The target was mobilization protein MobA from Pasteurellaceae, possibly a single domain of it.

Target sequence: MIVKFFKKHGKGKASSCKACVDYLLNKPDDTAQILQGDPRLSQSIADSLDFNNTYTAGCLSFEESDLPEIQKREIMARFEKAMFAGLEPEQYNIAWVQHTDKGRLELNFVIPNVEMTSGKTPTTLLRQGRPPTC

Starting nanobody, numbered sequentially along the chain: DVQLVESGGGLVQAGGSLGLSCAASGTIFKYALMGWYRQAPGKQREMVATSANDKVIEYADSAKGRFTISRDNAKNTVYLQMNSLKPEDTAVYYCNYKAYRGGYETVDYWGQGTQVTVSS

Computed backbone of the complex, before any changes:
Amino acid sequence: MIVKFFKKHGKGKASSCKACVDYLLNKPDDTAQILQGDPRLSQSIADSLDFNNTYTAGCLSFEESDLPEIQKREIMARFEKAMFAGLEPEQYNIAWVQHTDKGRLELNFVIPNVEMTSGKTPTTLLRQGRPPTC
Amino acid sequence: DVQLVESGGGLVQAGGSLGLSCAASGTIFKYALMGWYRQAPGKQREMVATSANDKVIEYADSAKGRFTISRDNAKNTVYLQMNSLKPEDTAVYYCNYKAYRGGYETVDYWGQGTQVTVSS
Repeated sequence: MIVKFFKKHGKGKASSCKACVDYLLNKPDDTAQILQGDPRLSQSIADSLDFNNTYTAGCLSFEESDLPEIQKREIMARFEKAMFAGLEPEQYNIAWVQHTDKGRLELNFVIPNVEMTSGKTPTTLLRQGRPPTC
Repeated sequence: DVQLVESGGGLVQAGGSLGLSCAASGTIFKYALMGWYRQAPGKQREMVATSANDKVIEYADSAKGRFTISRDNAKNTVYLQMNSLKPEDTAVYYCNYKAYRGGYETVDYWGQGTQVTVSS
């Protein structure tokens, strides 16, 4: 399993999160599947933010072509526990989209960069510049 | 929890205008999605306009250029100004609020709806 974060180009446009979500969902032959959450809702939250760095996206990339559904849920839960350490589930939003179009399992995520009670970016999401490839 | 009360519906001649209002009570998160949906006779409920914070998120193609959504976060109220109304805009208009339950889960809250009738 390799964790990758998608590179952003320093844009102030809400449309950059739209382009990311469009990419995640627009795959041929049903090779994209929403596993958890609502990517369009995550995009809408990101588009509403009062600051420029509005979202975080990336993927968990596997050598395997698939995994058991229970194991995928455990992996996503562990990722969320690490990513949102110190936050309750009501304080963050995330969506997960599975890709299988490359013949390997990819678990893609999109996160609006807001902590729901304060309206500020969670400190764990302020990291940027990781050069992910998915 | 959350209650939504629409007002401002009625009968109007084609080419006329109406302003709709939706007052929300309870715990309202300003970055959560609020909006207007409509259901015409024999049709499914469809999105008209959505807002989060004080920003427009989306308009349906049928609403662009004629309808304006706005939101007053201090009053927990969302508005829909409808101009250049057409008979095909005749529908029950519903207010919606999407509450977050955890991480990626939501609950939809709906108002009772307000009737808009546009006569030719």

All structures and binding outcomes described here were predicted from models of the complex, and none was measured.

## Mutant 1: I57M, G103P

With I57M in CDR2 and G103P in CDR3, the nanobody was expected to be a stronger binder than the starting design. Met57 retained isoleucine's contact with the target's Ser44 and also reached Ser48. Gly103 had formed backbone hydrogen bonds with target residues Pro89, Asn93 and Ile94, whereas Pro103 laid its ring against Pro89 and Tyr92. Either added contact may have helped, as may proline's stiffening of the loop. This mutant became the working design.

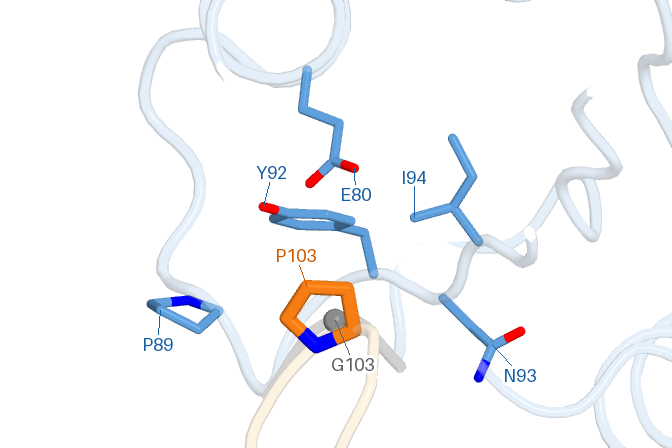
G103P beside target residues Pro89, Tyr92, Asn93 and Ile94, with the old side chain in gray, the new one in orange and the target in blue. In every panel, a dashed line is a polar contact in that particular model; a bond that most other predictions lack is treated as absent in the text.

## Mutant 2: A52I

A52I, in CDR2, left predicted affinity about level and was not kept. Alanine had only grazed the target's Ser44 and Ser48, while isoleucine rested against both and against Ile45. However, the pose shifted, and the binder's Asn53 lost its hydrogen bonds to Ser48 and Asp50, perhaps cancelling the gain.

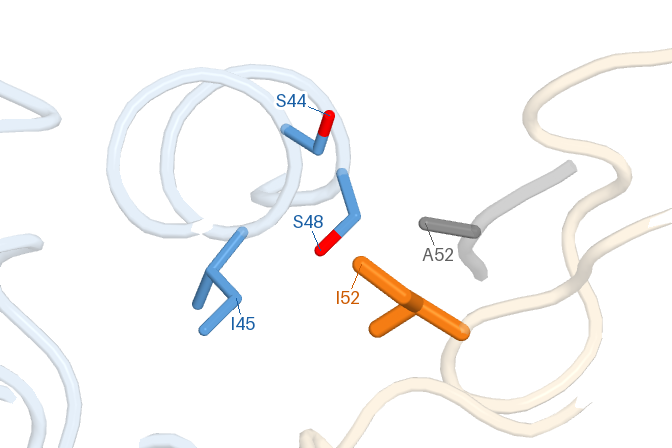
A52I with target residues Ser44, Ile45 and Ser48.

## Mutant 3: A52T, R101K, P103L

Combining A52T with R101K and P103L in CDR3 was predicted to diminish binding sharply. Ala52 and Arg101 had made only marginal contacts, whereas Pro103 had lain against the target's Pro89 and Tyr92. The mutant could not be placed reliably, so no new contacts were available to explain the loss.

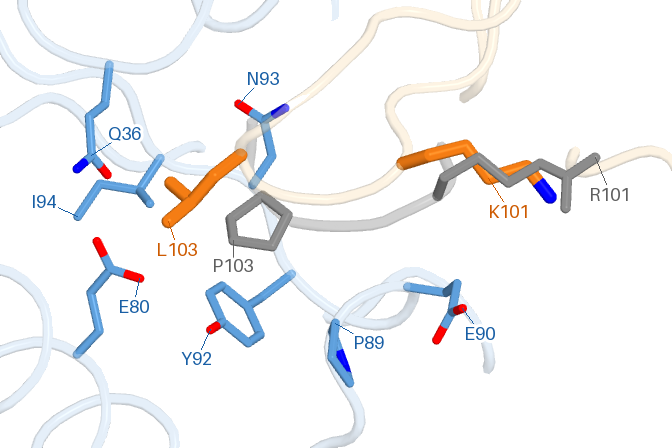
P103L and R101K laid onto the earlier pose, near target residues Pro89, Glu90 and Tyr92.

## Mutant 4: L33H, A52H, T106V

The mutant carrying L33H, A52H and T106V, one in each CDR, came out far behind in the prediction. The original residues had all lightly brushed the target helix bearing Leu41, Ser44 and Ser48. Polar histidine rings may have fitted poorly there, but with no dependable pose the cause remained uncertain.

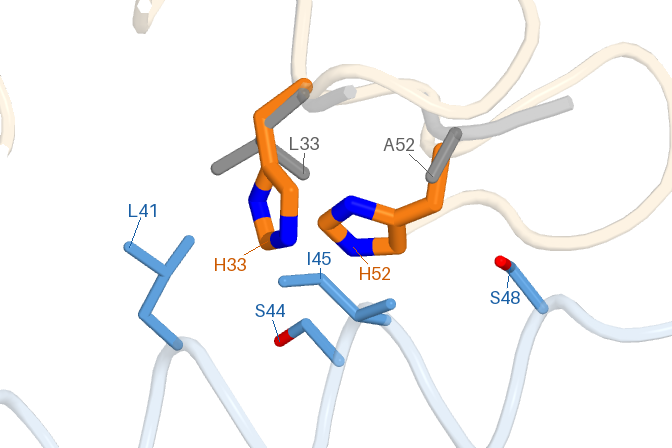
A52H and L33H with target residues Leu41, Ser44, Ile45 and Ser48.

## Mutant 5: F29W, R101Y, Y104P

Predicted affinity fell steeply with F29W in CDR1 and R101Y and Y104P in CDR3. Phe29 had touched the target's Met116, Arg101 had skimmed Glu90, and Tyr104 had hydrogen-bonded to Gln36, Glu80 and Trp96. Proline could not reproduce those side-chain bonds and may have distorted the loop, although no trustworthy pose emerged and the mutations could not be separated.

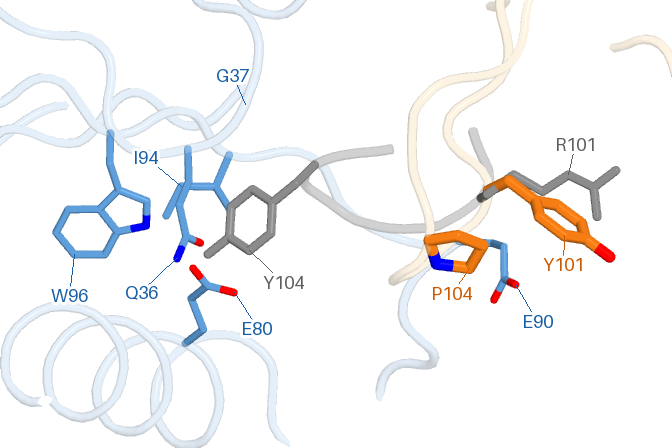
Y104P and R101Y laid onto the earlier pose, near target residues Gln36, Glu80, Glu90 and Trp96.

## Mutant 6: K55Y

K55Y, in CDR2, was expected to give a weaker binder. Lys55 had lain against the target's Ser48, hydrogen-bonded to the Leu49 backbone and formed a salt bridge with Asp50. Tyrosine made no lasting contact, and the nanobody adopted a different pose, suggesting that the positive charge had helped anchor CDR2.

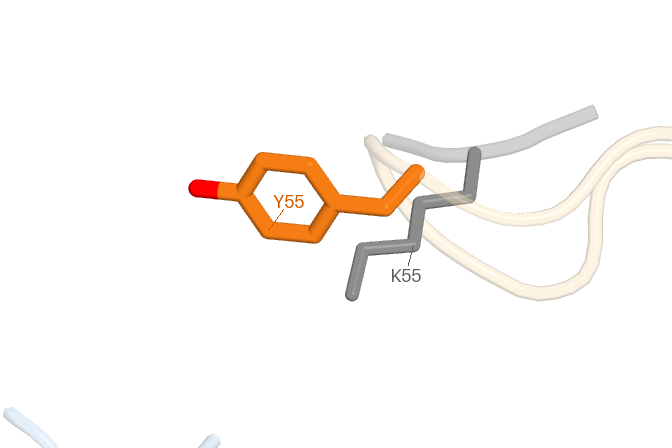
K55Y with the old binder laid onto the new pose and no target residue close enough to be drawn.

## Mutant 7: N53S, D54E, Y104N

Together, N53S and D54E in CDR2 and Y104N in CDR3 came out well behind the working design in the prediction. Ser53 lost asparagine's hydrogen bonds to the target's Ser48 and Asp50, and Glu54 made no persistent contact where aspartate had sat near the like-charged Asp50. Asn104 exchanged tyrosine's broad contacts for a hydrogen bond to Lys81. In the shifted pose, the binder's Lys55 and Met57 also lost helix contacts, so disturbing both loops at once may have been the problem.

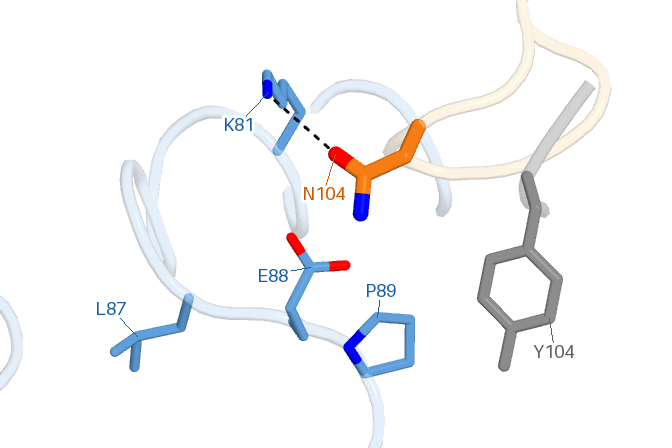
Y104N near target residues Lys81, Leu87, Glu88 and Pro89, with the old binder laid onto the new pose.

## Mutant 8: A99G

A99G, in CDR3, was predicted to boost binding. Alanine had made no consistent contact, and glycine scarcely reached the target's Leu41, so the benefit was probably indirect. Greater backbone freedom may have let the loops settle: the binder's Tyr31 gained contacts with Ile45 and Met116, although its Phe29 left Met116. The mutation joined the working design.

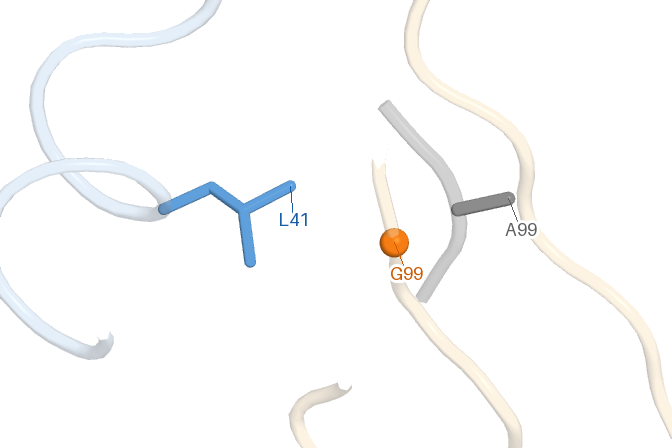
A99G near target residue Leu41, with the old binder laid onto the new pose.

## Mutant 9: K98Y

Predicted affinity dropped markedly with K98Y in CDR3. Locally the exchange looked favorable, since lysine had only grazed the target's Leu41, while tyrosine leaned on it and hydrogen-bonded to Asp38. However, the binder's Tyr100 lost its hydrogen bonds to Ser42 and the Asp38 backbone, and Pro103 lost its bond to Asn93. In this background, accommodating the ring apparently cost more than it gained.

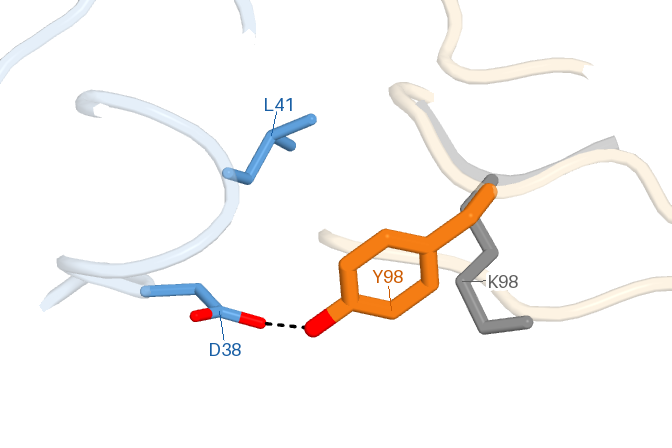
K98Y with target residues Asp38 and Leu41.

## Mutant 10: P103R

P103R made little difference to predicted binding and was set aside. In the working design, Pro103 had rested against the target's Pro89 and Tyr92, with backbone hydrogen bonds to Asn93 and Ile94. Arginine replaced these with a salt bridge to Glu80, seemingly an even trade.

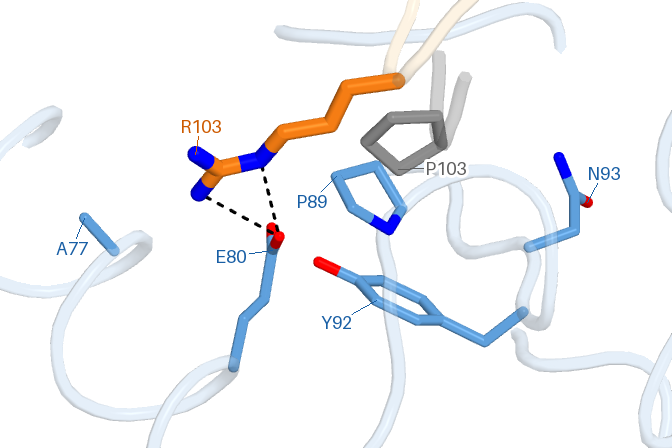
P103R with target residues Glu80, Pro89, Tyr92 and Asn93.

## Mutant 11: Y104N

On its own, Y104N came out roughly even in the prediction and was not retained. Tyrosine had contacted the target's Gln36, Glu80 and Ile94, whereas asparagine merely skimmed Gln36 and Arg73. The pose shifted and brought the binder's Ile28 against Glu90, Gln91 and Met116, which may have compensated. The aromatic ring was therefore dispensable in this background.

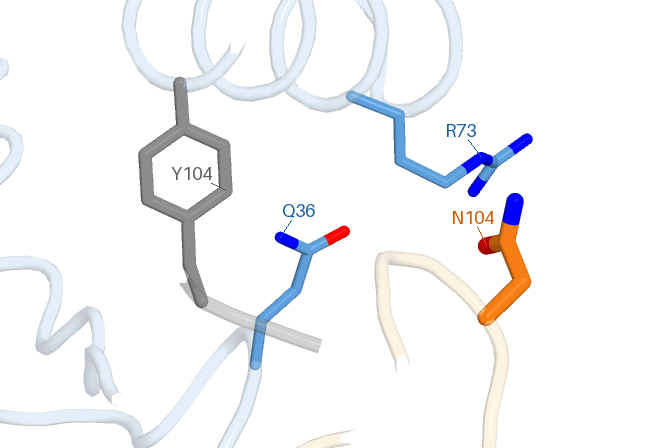
Y104N near target residues Gln36 and Arg73, with the old binder laid onto the new pose.

## Mutant 12: A52I

Introduced alongside the established Gly99, A52I came out ahead in the prediction. Isoleucine again turned alanine's glancing contact into packing with the target's Ser44 and Ile45. Unlike in mutant 2, the pose held, and the binder's Asn53 gained a hydrogen bond to Ser48 while its Lys98 formed a salt bridge with Asp38. The branched hydrophobic side chain apparently suited the helix once the surrounding loops could accommodate it, and it was carried forward.

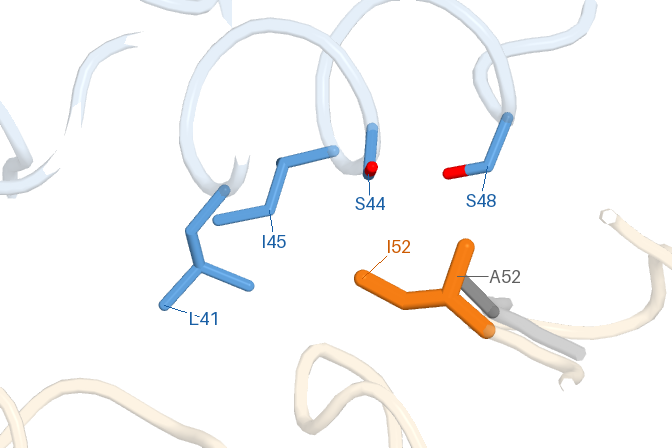
A52I with target residues Leu41, Ser44, Ile45 and Ser48.

## Mutant 13: Y100L, G102N, P103S

The CDR3 mutations Y100L, G102N and P103S were expected to yield a much weaker binder. Ser103 preserved proline's contacts, and position 102 remained marginal. Leu100 still touched the target's Leu41 and Asn93 and reached Met116, but lost tyrosine's contacts with Gly37 and Ile45 and its hydrogen bonds to Asp38 and Ser42. This made Y100L the likeliest cause, though it was not tested alone.

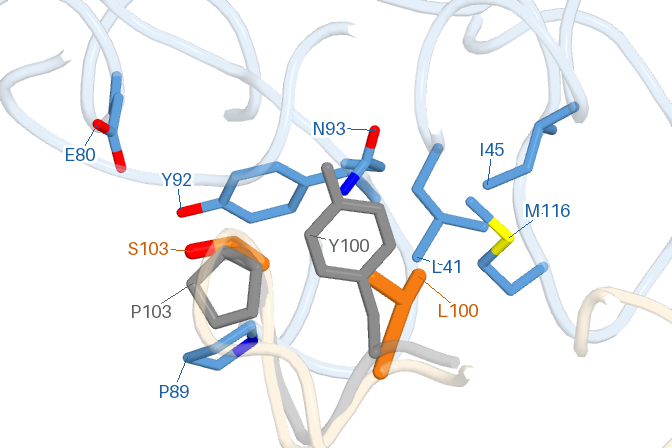
Y100L and P103S with target residues Leu41, Ile45, Pro89, Tyr92 and Asn93.

## Mutant 14: V56T

V56T, in CDR2, was predicted to diminish binding greatly. Valine had made no stable contact, and the similarly shaped but polar threonine only brushed the target's Ser44, Asp47 and Ser48. The pose shifted, drawing the binder's Tyr31 away from Ile45 and Met116, but the local contacts did not explain so large an effect.

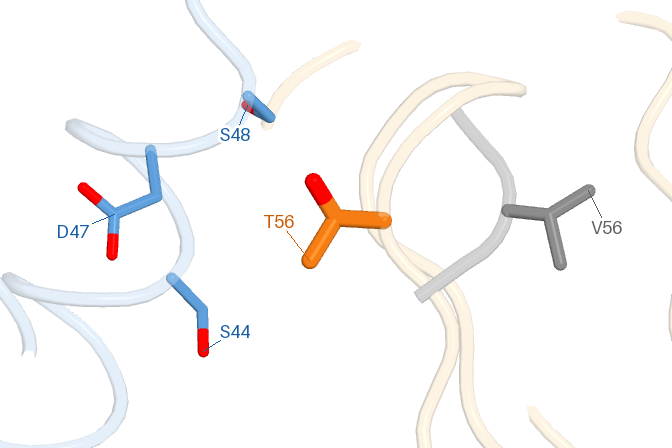
V56T with target residues Ser44, Asp47 and Ser48.

## Mutant 15: M57N, P103F, Y104L

With M57N, P103F and Y104L, predicted affinity fell substantially. Asn57 retained little of methionine's contact with the target's Ser44. Phe103 met Lys81 instead of the stretch from Pro89 to Ile94, and Leu104 kept contact with Gln36 but lost the backbone hydrogen bond to Gly37. The binder's Lys98 and Tyr100 also lost their bonds to Asp38, suggesting a wider disturbance of CDR3.

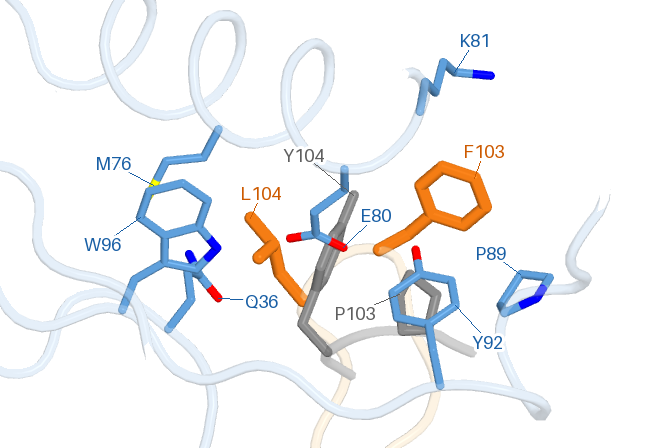
P103F and Y104L near target residues Gln36, Lys81, Pro89 and Tyr92, with the old binder laid onto the new pose.

## Mutant 16: L33V, K98R, G102L

L33V in CDR1, combined with K98R and G102L in CDR3, came out behind in the prediction. Positions 33 and 102 touched the target only lightly before and after. Arg98 kept the positive charge but did not reproduce lysine's salt bridge with the target's Asp38. This may have contributed, as may the loss of the contacts that the binder's Tyr100 and Tyr104 had made with Gly37.

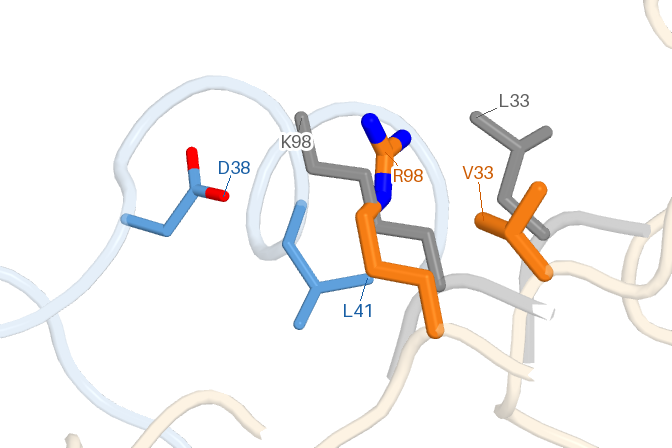
K98R and L33V with target residues Asp38 and Leu41.

## Mutant 17: F29S, K98Y, D108N

F29S in CDR1, with K98Y and D108N in CDR3, was predicted to boost binding, and all three were kept. Positions 29 and 108 had no sustained target contact before or after. Tyr98 replaced the salt bridge to the target's Asp38 with a hydrogen bond and rested against Leu41, as in mutant 9, but this time the binder's Tyr100 and Pro103 kept their hydrogen bonds. Ile52 and Met57 both gained contact with Ser48 as Asn53 withdrew. The accompanying mutations or the earlier A52I may have allowed the ring to fit, but their contributions were not separated.

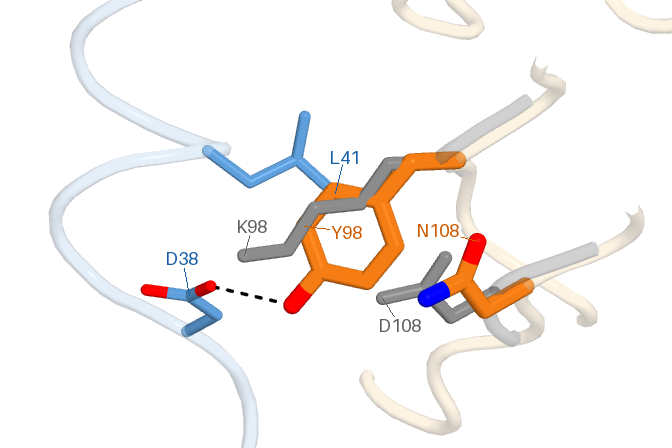
K98Y and D108N with target residues Asp38 and Leu41.

## The final design

Mutant 17 was the best design overall, carrying F29S, A52I, I57M, K98Y, A99G, G103P and D108N. Its interface was modeled with confidence, and it was expected to bind far more strongly than the starting nanobody.

Final sequence: DVQLVESGGGLVQAGGSLGLSCAASGTISKYALMGWYRQAPGKQREMVATSINDKVMEYADSAKGRFTISRDNAKNTVYLQMNSLKPEDTAVYYCNYYGYRGPYETVNYWGQGTQVTVSS

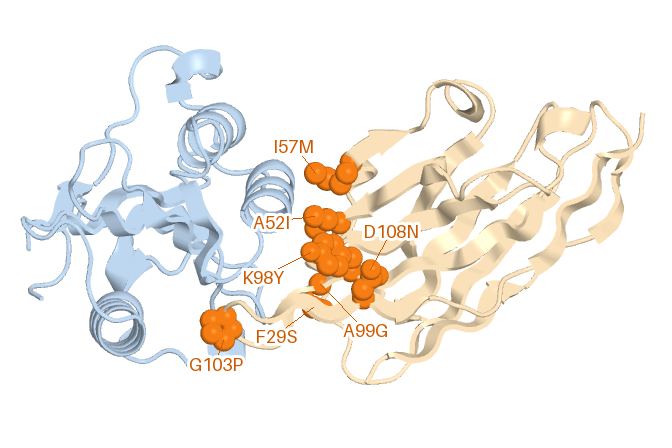
The final complex, with the target in pale blue, the binder in pale orange and the side chains that differ from the start as orange spheres.

## What the predictions favored

The predictions favored hydrophobic coverage of the target helix from Leu41 to Ser48, with polar anchors at either end. On the binder, branched Ile52 and flexible Met57 covered the face around Ser44 and Ser48, while aromatic Tyr31 spanned Ile45, Leu49, Val114, Met116 and Gly119. A positive charge at position 55 paired with the target's Asp50. At the other end, Tyr100 combined a ring against Leu41 and Ile45 with hydrogen bonds to Asp38 and Ser42, and glycine was preferred to alanine at position 99. Tyrosine at position 98 suited Asp38 and Leu41, but was favorable only in a design where the neighboring CDR3 bonds survived.

The CDR3 tip was more tolerant. Pro103 fitted against the target's Pro89 and Tyr92, and Tyr104 against Gln36 and Ile94, yet arginine at 103 or asparagine at 104 was individually about neutral. The predictions argued against replacing Lys55 with tyrosine or Val56 with threonine, and against combinations that removed Tyr100 or altered Tyr104 along with other interface residues. Added contacts tended to help only when the existing pose and the Tyr100 hydrogen bonds were preserved.